# Side-chain swaps in an antibody against a PqqD family protein

How can one binder suit a site that mixes oily side chains, charged groups and exposed backbone? The first need a close fit, while the others need polar partners to replace the water they lose. That is the problem the PqqD family protein of *Priestia megaterium* poses for an antibody Fv.

Target sequence: MNFQTSQNVVFTETDGEAVVLDIESGIYFGLDEVGVDIWKLIEQHGSSDKVKKNMLKMYDVQEEVLEVQLHTFLESLLEKGLITSV

Starting design: VH: QVQLQQSGPGLVKPSQTLSLTCAISGDSITEIGVKWNWIRQSPSRGLEWLGRIRYSLKWKNDYALSVKSRITINPDTSKNQFSLQLNSVTPEDTAVYYCARSTAEQFNALDIWGQGTLVTVSS VL: DIQMTQSPSSLSASVGDRVTITCRASQTVNNYLAWYQQKPGKAPKLLIYAARNLQSGVPSRFSGSGSGTDFTLTISSLQPEDFATYYCQQSNDGTTFGQGTKVEIK

Structure prediction before any mutation:
Amino acid sequence: MNFQTSQNVVFTETDGEAVVLDIESGIYFGLDEVGVDIWKLIEQHGSSDKVKKNMLKMYDVQEEVLEVQLHTFLESLLEKGLITSV
Amino acid sequence: QVQLQQSGPGLVKPSQTLSLTCAISGDSITEIGVKWNWIRQSPSRGLEWLGRIRYSLKWKNDYALSVKSRITINPDTSKNQFSLQLNSVTPEDTAVYYCARSTAEQFNALDIWGQGTLVTVSS
Amino acid sequence: DIQMTQSPSSLSASVGDRVTITCRASQTVNNYLAWYQQKPGKAPKLLIYAARNLQSGVPSRFSGSGSGTDFTLTISSLQPEDFATYYCQQSNDGTTFGQGTKVEIK
Repeated sequence: MNFQTSQNVVFTETDGEAVVLDIESGIYFGLDEVGVDIWKLIEQHGSSDKVKKNMLKMYDVQEEVLEVQLHTFLESLLEKGLITSV
Repeated sequence: QVQLQQSGPGLVKPSQTLSLTCAISGDSITEIGVKWNWIRQSPSRGLEWLGRIRYSLKWKNDYALSVKSRITINPDTSKNQFSLQLNSVTPEDTAVYYCARSTAEQFNALDIWGQGTLVTVSS
Repeated sequence: DIQMTQSPSSLSASVGDRVTITCRASQTVNNYLAWYQQKPGKAPKLLIYAARNLQSGVPSRFSGSGSGTDFTLTISSLQPEDFATYYCQQSNDGTTFGQGTKVEIK
């Protein structure tokens, strides 16, 4: 699937974590180090397949485990309007 | 919906190990950005965070300095559970123990709590 | 360790009153500040996270404000179900709770 980060958010990174502000709602969302990596890979590639492939190079994790966890995380970002499908 | 169900004995003798288990339903213990915590509460010390584990594509834990030498928190992914072991207990470890979920999204706030387990440390 | 100090330790109020509870951290906790309500025999319930964000299902009469080291929980019009103990919690460096504020009926 293809995604992009929402045009209505401001992303601010500090010390490997991040804060995402939804401009319309005024709500802040936190991202830990893994969340930041996923966010940046979405901005760079937009494809969930490419995000997964890059993360397998970055982390010592089984592909089957990552695929499930990445899907769950991306669905959560989508539900909150922080990313959109294209 | 996510629920946390605690289990374990309510009476432990001094110098022994306190052992509790928290079963997770409606969520996966390996979910990215989710952390699994133990907290205790006593009249004398109030709410006291003990530690947590998280799966950041490998298991990581953080323990409160006050108990770091005595505490172990372990996952059991096959049962979707996590445990607390606190060694060498004394009557000062008597408290209600809670497991709780937190997320990076909510800045590590504890959004879902187990029901609580009173553990009494007494001879 | 980051110390969290709540004020007051207890207060008496009537239904309809505006109630404020303060929490001070010994050093900055950024946005890692939460507020909880606890009733006797129950686990704490999350009210506010990230200093000001209202948890889903929590009435809008609850609000959080502040930043850095000084934070306030406000109940704009106290209801009978709001008589409870309230805790602040920082999660910027480890996790530390305030000592609690008991809100009692006057």

Every structure and change in binding here is predicted, not measured. Binder residues carry HC (heavy chain) or LC (light chain) and are numbered sequentially along each chain; unprefixed residues are the target's. Each trial modifies the incumbent, the best design so far, and is compared with it.

## Trial 1: HC L57G and HC E105P

Problem: HC Leu57 rests against Val34, Tyr59 and Leu66. HC Glu105 touches Phe29 and Lys80, salt-bridges to the latter, and shares a backbone hydrogen bond with Gly30. Do glycine and proline, respectively, leave predicted binding unchanged?

Solution: No, predicted binding falls steeply. No reliable pose emerges. Glycine removes a hydrophobic side chain and proline removes a charge and a backbone NH, so either could be responsible.

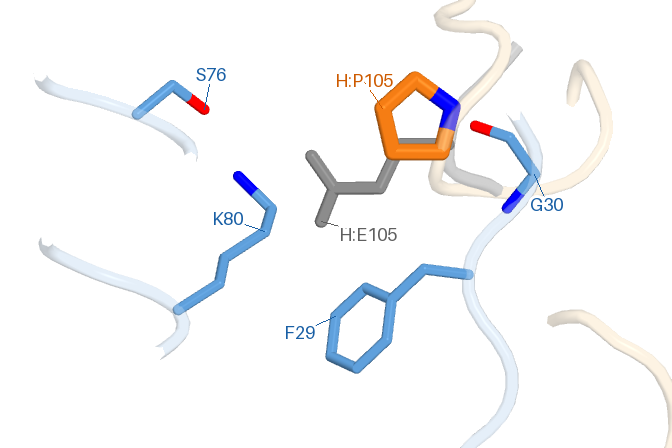
HC E105P near Phe29, Gly30 and Lys80, with the old side chain gray, the new one orange and target residues blue. These views use one predicted model apiece and draw its polar contacts as dashes; the discussion ignores those that don't recur across predictions.

## Trial 2: HC L57I

Problem: Isoleucine replaces HC Leu57 against Val34, Tyr59 and Leu66. Is this variant worth synthesizing?

Solution: No, it is predicted to bind far worse. The binder cannot be placed with confidence. Isoleucine is similarly oily but branches nearer the backbone, which suggests that shape matters here.

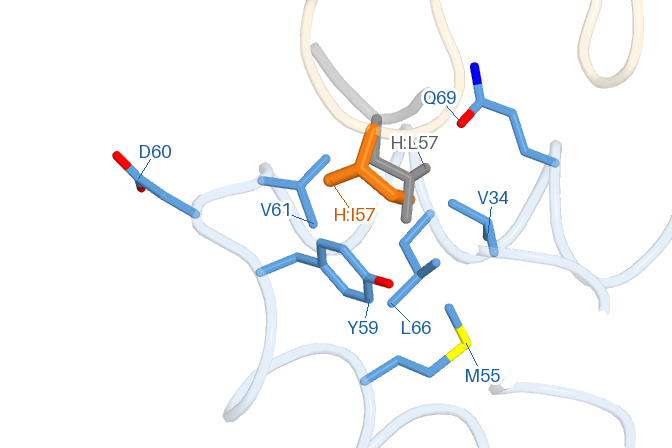
HC L57I beside Val34, Tyr59 and Leu66.

## Trial 3: LC R52S

Problem: LC Arg52 only grazes Tyr28. Is a serine variant expected to gain or lose affinity?

Solution: Likely neither; predicted affinity holds, and the incumbent stays. Serine makes no lasting contact, so the arginine apparently contributes little in this design.

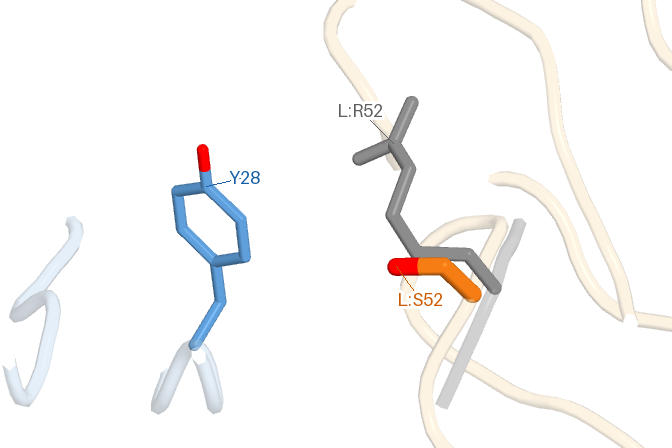
LC R52S beside Tyr28.

## Trial 4: HC L57F and LC N31R

Problem: HC Leu57, against Val34, Tyr59 and Leu66, becomes phenylalanine. LC Asn31, which brushes Tyr28, becomes arginine. Is the variant predicted to bind worse?

Solution: No, it is predicted to bind better, and both swaps carry forward. HC Phe57 keeps leucine's partners and adds Met55 and Val61, though HC Tyr55 loses its packing with Val65. LC Arg31 lies against Tyr28 and hydrogen-bonds to it. The ring plausibly fills the hydrophobic pocket more fully, but either swap could supply the gain.

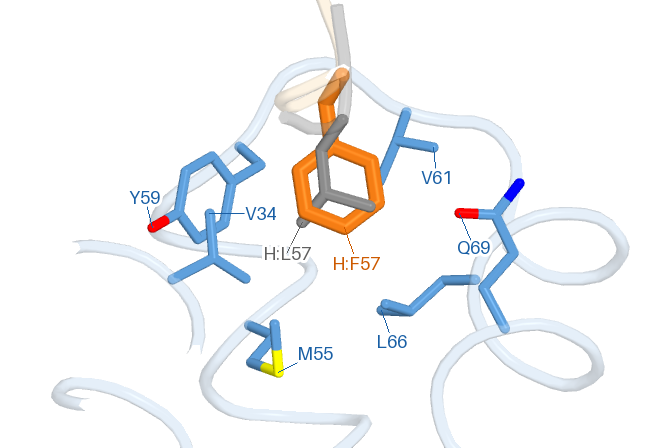
HC L57F among Val34, Met55, Tyr59, Val61 and Leu66.

## Trial 5: HC E105P

Problem: HC Glu105 touches Phe29, pairs its backbone with Gly30 and salt-bridges to Lys80. Would proline here improve on the incumbent?

Solution: No, a large setback is predicted. This swap alone leaves no credible pose. Proline restricts the backbone, cannot donate a hydrogen bond and carries no charge, so it probably undoes the attachment to both the target's strand and Lys80.

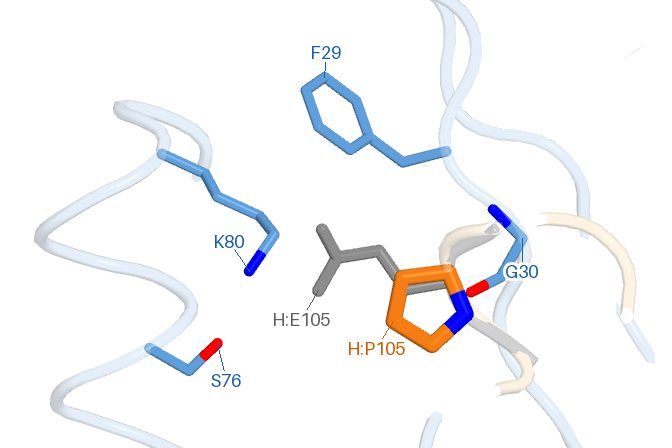
HC E105P near Phe29, Gly30, Ser76 and Lys80.

## Trial 6: LC Y49E

Problem: LC Tyr49, in the framework, lightly touches Ile27 and Tyr28. Does glutamate leave predicted binding unchanged?

Solution: No, predicted binding goes down. Glutamate finds no stable partner. The tyrosine may support neighboring loops, but its faint target contacts do not explain the loss.

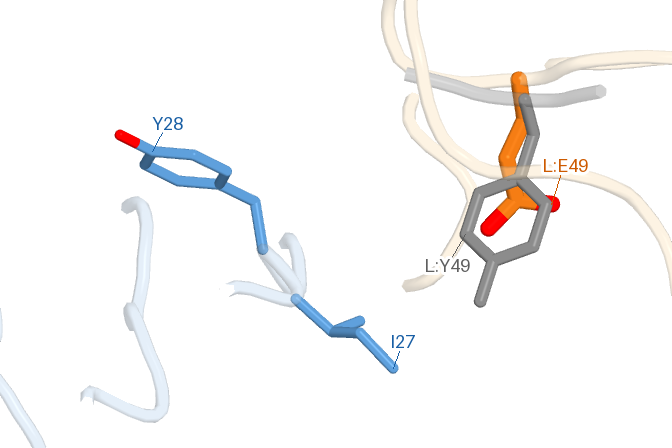
LC Y49E near Ile27 and Tyr28.

## Trial 7: HC Y55H and HC E105P

Problem: HC Tyr55, which skims Val61 and Val65, becomes histidine. HC Glu105, which engages Phe29, Gly30 and Lys80, becomes proline. Is this pair worth making?

Solution: No, its computed binding is far worse. The pose is unresolved. Proline does as much by itself in trial 5, so little can be learned about the histidine.

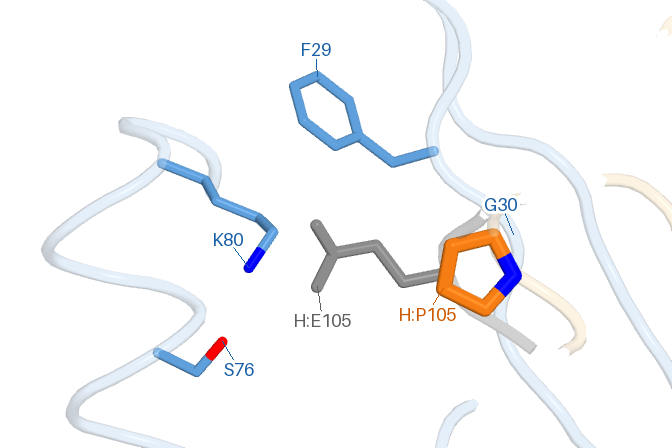
HC E105P with Phe29, Gly30 and Lys80.

## Trial 8: HC F57P and HC A104R

Problem: HC Phe57 sits among Val34, Met55, Tyr59, Val61 and Leu66, while HC Ala104 meets Leu31 and Asp32. With proline and arginine in their places, is affinity expected to rise or fall?

Solution: It is expected to fall sharply. No dependable pose remains. Proline probably vacates the pocket and arginine may crowd a tight spot, but this trial cannot separate the effects.

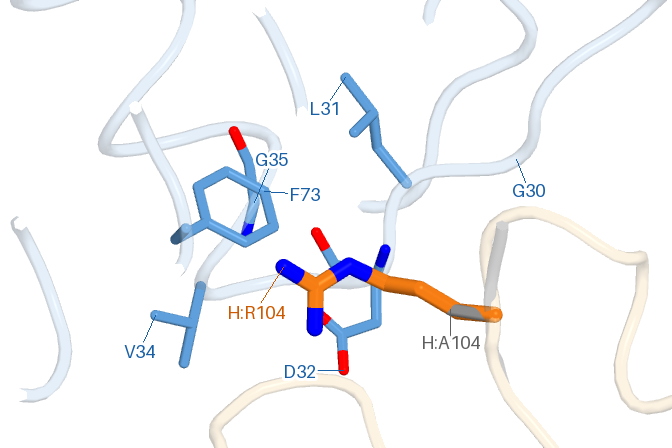
HC A104R, with the variant laid onto the earlier pose, near Gly30, Leu31 and Asp32.

## Trial 9: HC K35R and LC Y49D

Problem: HC Lys35, without a persistent target contact, becomes arginine. LC Tyr49, at the fringe of Ile27 and Tyr28, becomes aspartate. Will modelled binding be worse?

Solution: No, modelled binding is better, and both swaps join the incumbent. HC Arg35 presses against Asp32 in a salt bridge, while LC Asp49 has no steady partner. LC Arg52 settles onto Tyr28, and HC Ala104 leaves Leu31. Arginine's longer reach is the likelier cause, since an acid at LC 49 hurts in trial 6, but neither swap is tested alone.

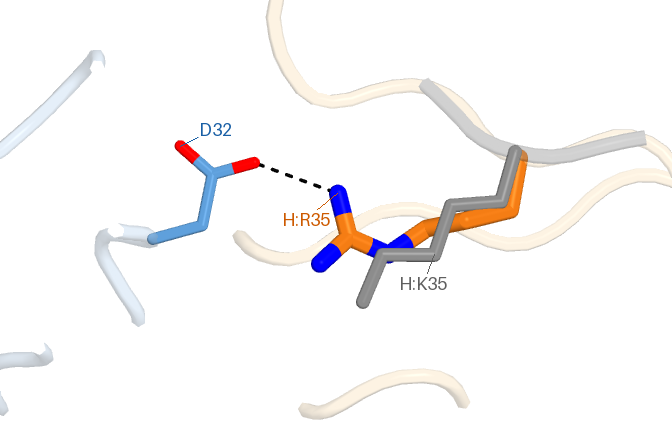
HC K35R beside Asp32.

## Trial 10: HC A104R

Problem: HC Ala104 now rests against Asp32. Would trading the incumbent for an arginine variant be an improvement?

Solution: No, the prediction is a major setback. The complex has no trustworthy pose. Although the charge complements Asp32, a space that suits a methyl group probably cannot hold arginine.

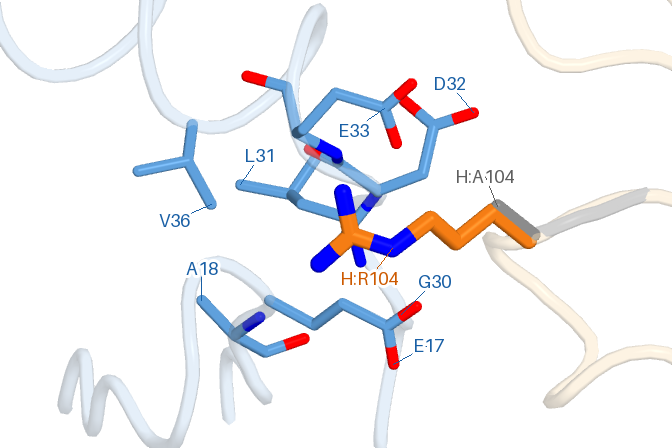
HC A104R, with the variant laid onto the earlier pose, near Glu17, Leu31, Asp32 and Glu33.

## Trial 11: HC R35D

Problem: HC Arg35 lies against Asp32 and salt-bridges to it. Does aspartate leave predicted binding unchanged?

Solution: No, predicted binding drops greatly. HC Asp35 holds no contact, the pose shifts, and HC Glu31 parts from Thr72. Attraction to Asp32 has presumably become repulsion.

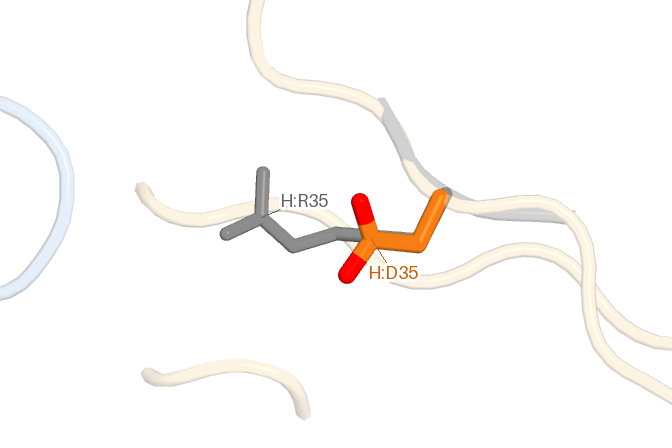
HC R35D, with the old binder laid onto the new pose and no target residue close enough to draw.

## Trial 12: HC E31K

Problem: HC Glu31 leans on Thr72 in a target helix. Is the lysine variant worth synthesizing?

Solution: Yes, it is predicted to bind more tightly and becomes the incumbent. Lysine still touches Thr72, while HC Ile32 gains a backbone hydrogen bond to Gln69 and loses contact with Phe73. No new salt bridge appears, so the benefit may come from a small loop adjustment or from longer-range attraction to this acidic target.

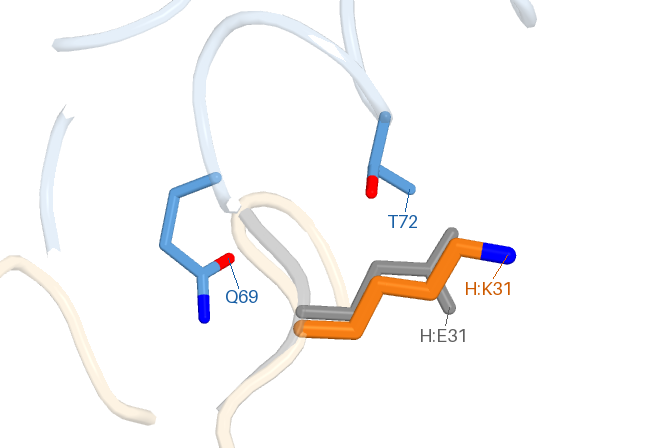
HC E31K near Gln69 and Thr72.

## Trial 13: HC F107M and LC R31M

Problem: HC Phe107 covers Val19, Tyr28, Phe29 and Gly30, and LC Arg31 lies on Tyr28. With methionine at both, is the variant predicted to bind worse?

Solution: Yes, predicted binding weakens. HC Met107 retains only Val19 and Gly30, while LC Met31 still meets Tyr28. HC Arg35 loses its packing with Asp32, and LC Arg52 its hydrogen bond to the Gly26 backbone. A flat ring probably covers these strands better, though the LC swap may share the blame.

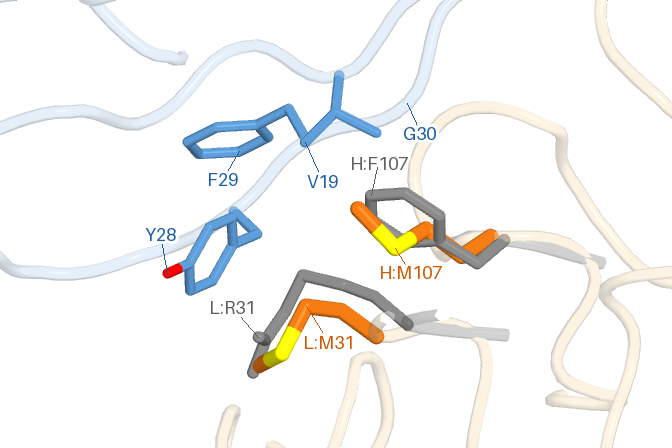
HC F107M and LC R31M with Val19, Tyr28, Phe29 and Gly30.

## Trial 14: HC A104S and LC N53S

Problem: HC Ala104 touches Asp32, and LC Asn53 hydrogen-bonds to the Tyr28 backbone. Would serine at both improve on the incumbent?

Solution: No, a large setback is computed. HC Ser104 keeps Asp32, but LC Ser53 merely brushes Ile27 and Tyr28. LC Arg52 loses Gly26 and Tyr28, and HC Arg35 its packing with Asp32. Serine may be too short to reach the Tyr28 backbone, although the HC swap could also contribute.

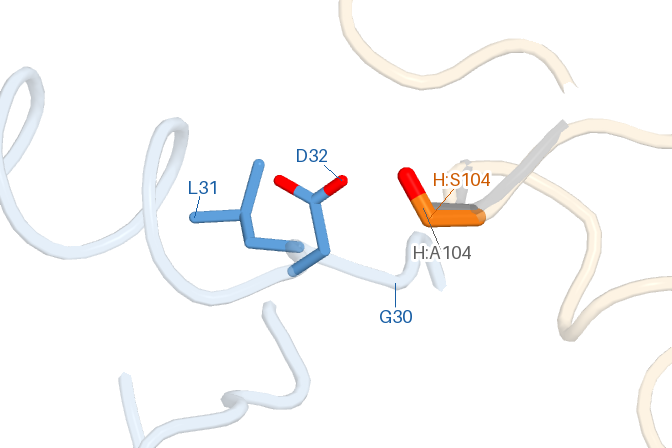
HC A104S near Gly30, Leu31 and Asp32.

## Trial 15: HC E105V and LC N53V

Problem: HC Glu105 engages Phe29, Gly30 and Lys80, while LC Asn53 bonds to the Tyr28 backbone. Would valine at both make a better design?

Solution: No, it is predicted to be much worse. Neither valine keeps a contact, and the binder shifts. HC Arg35 loses its packing with Asp32, HC Arg54 its salt bridge to Asp32, and LC Tyr32 its hydrogen bond to Glu17. The replaced polar groups plausibly help orient the binder, though their shares are unknown.

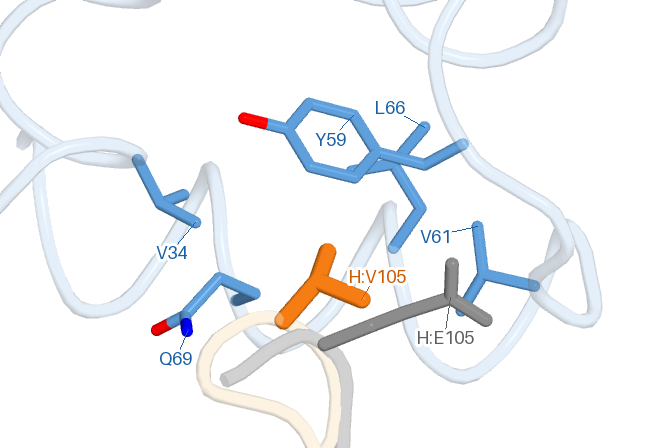
HC E105V, with the old binder laid onto the new pose, near Val34, Tyr59, Val61 and Leu66.

## Trial 16: HC F57W

Problem: HC Phe57 now contacts Val34, Met55, Tyr59, Val61, Leu66 and Gln69. Does tryptophan leave predicted binding unchanged?

Solution: No, predicted binding declines. Tryptophan keeps the hydrophobic partners and hydrogen-bonds to Gln69. However, HC Ile32 loses its own bond to Gln69, and the salt bridges from HC Arg54 to Asp32 and HC Lys60 to Glu33 disappear. The larger ring seems to fit at its neighbors' expense.

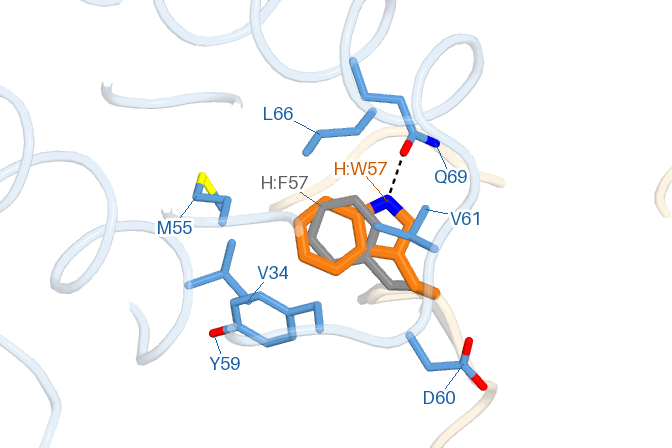
HC F57W among Val34, Met55, Tyr59, Leu66 and Gln69.

## Trial 17: HC R35H and HC F57Y

Problem: HC Arg35, paired with Asp32, becomes histidine. HC Phe57, in the pocket around Met55 and Leu66, becomes tyrosine. Is this variant worth making?

Solution: No, it is expected to bind far worse. Histidine offers Asp32 a hydrogen bond in place of the salt bridge. Tyrosine bonds to Gln69 but loses Met55 and Leu66. The links from HC Ile32 to the Gln69 side chain weaken with the loss of a hydrogen bond, while HC Arg54 loses Asp32 and LC Arg52 loses Gly26. Reduced charge and a hydroxyl in an oily pocket may both be costly.

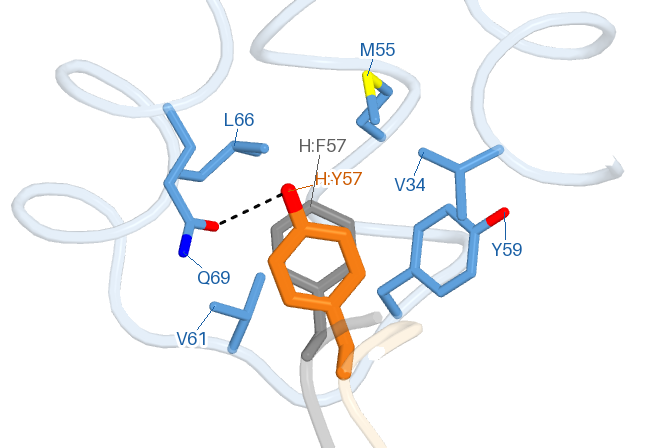
HC F57Y with Val34, Met55, Tyr59, Leu66 and Gln69.

## Trial 18: HC F107G and LC Y32N

Problem: HC Phe107 spans Val19, Tyr28, Phe29 and Gly30, and LC Tyr32 hydrogen-bonds to Glu17. With glycine and asparagine in their places, is the variant expected to gain or lose affinity?

Solution: It is expected to lose a great deal. Glycine makes no lasting contact, and LC Asn32 only skims Tyr28, which LC Ala50 now touches. HC Arg35 trades Asp32 for Glu17, and HC Arg54 also loses Asp32. Removing both rings apparently disturbs the surrounding charge network.

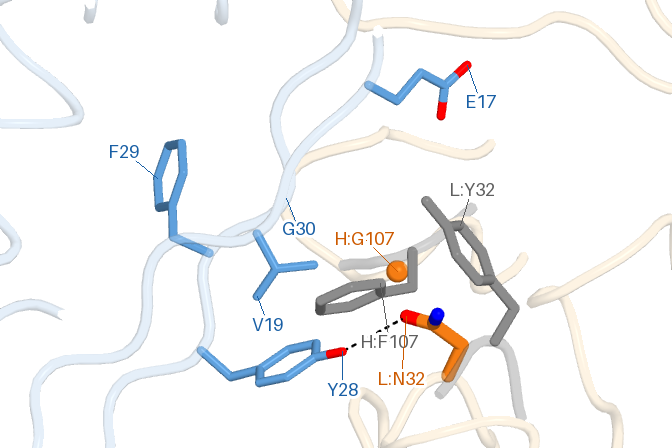
HC F107G and LC Y32N with Glu17, Val19, Tyr28, Phe29 and Gly30.

## The final design

The best design comes from trial 12. It carries HC E31K, HC K35R, HC L57F, LC N31R and LC Y49D, and is predicted to bind far better than the start, with a confidently modelled interface.

Final sequence: VH: QVQLQQSGPGLVKPSQTLSLTCAISGDSITKIGVRWNWIRQSPSRGLEWLGRIRYSFKWKNDYALSVKSRITINPDTSKNQFSLQLNSVTPEDTAVYYCARSTAEQFNALDIWGQGTLVTVSS VL: DIQMTQSPSSLSASVGDRVTITCRASQTVNRYLAWYQQKPGKAPKLLIDAARNLQSGVPSRFSGSGSGTDFTLTISSLQPEDFATYYCQQSNDGTTFGQGTKVEIK

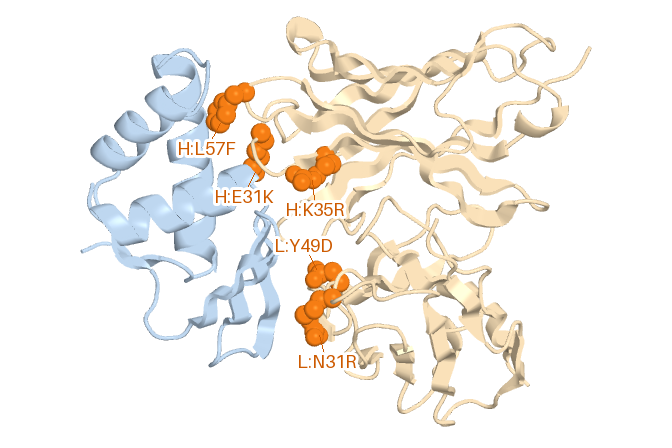
The final complex, with the target pale blue, the binder pale orange and side chains that differ from the start as orange spheres.

## What this target wants

The predictions favor phenylalanine at HC 57, in the pocket lined by Val34, Met55, Tyr59, Val61 and Leu66, and at HC 107, across the strands near Tyr28. They favor positive charge facing Asp32 and Glu33, supplied by HC Arg35, HC Arg54 and HC Lys60, and lysine over glutamate at HC 31.

They also favor keeping HC Ala104 small and retaining the polar links from HC Glu105 to Gly30 and Lys80, LC Asn53 to the Tyr28 backbone, and LC Tyr32 to Glu17. The evidence for HC Phe107, LC Asn53 and LC Tyr32 comes only from paired swaps, as does the preference for phenylalanine over leucine at HC 57.

The clearest things to avoid, each predicted to weaken binding on its own, are isoleucine or tryptophan at HC 57, arginine at HC 104, proline at HC 105, aspartate at HC 35 and glutamate at LC 49.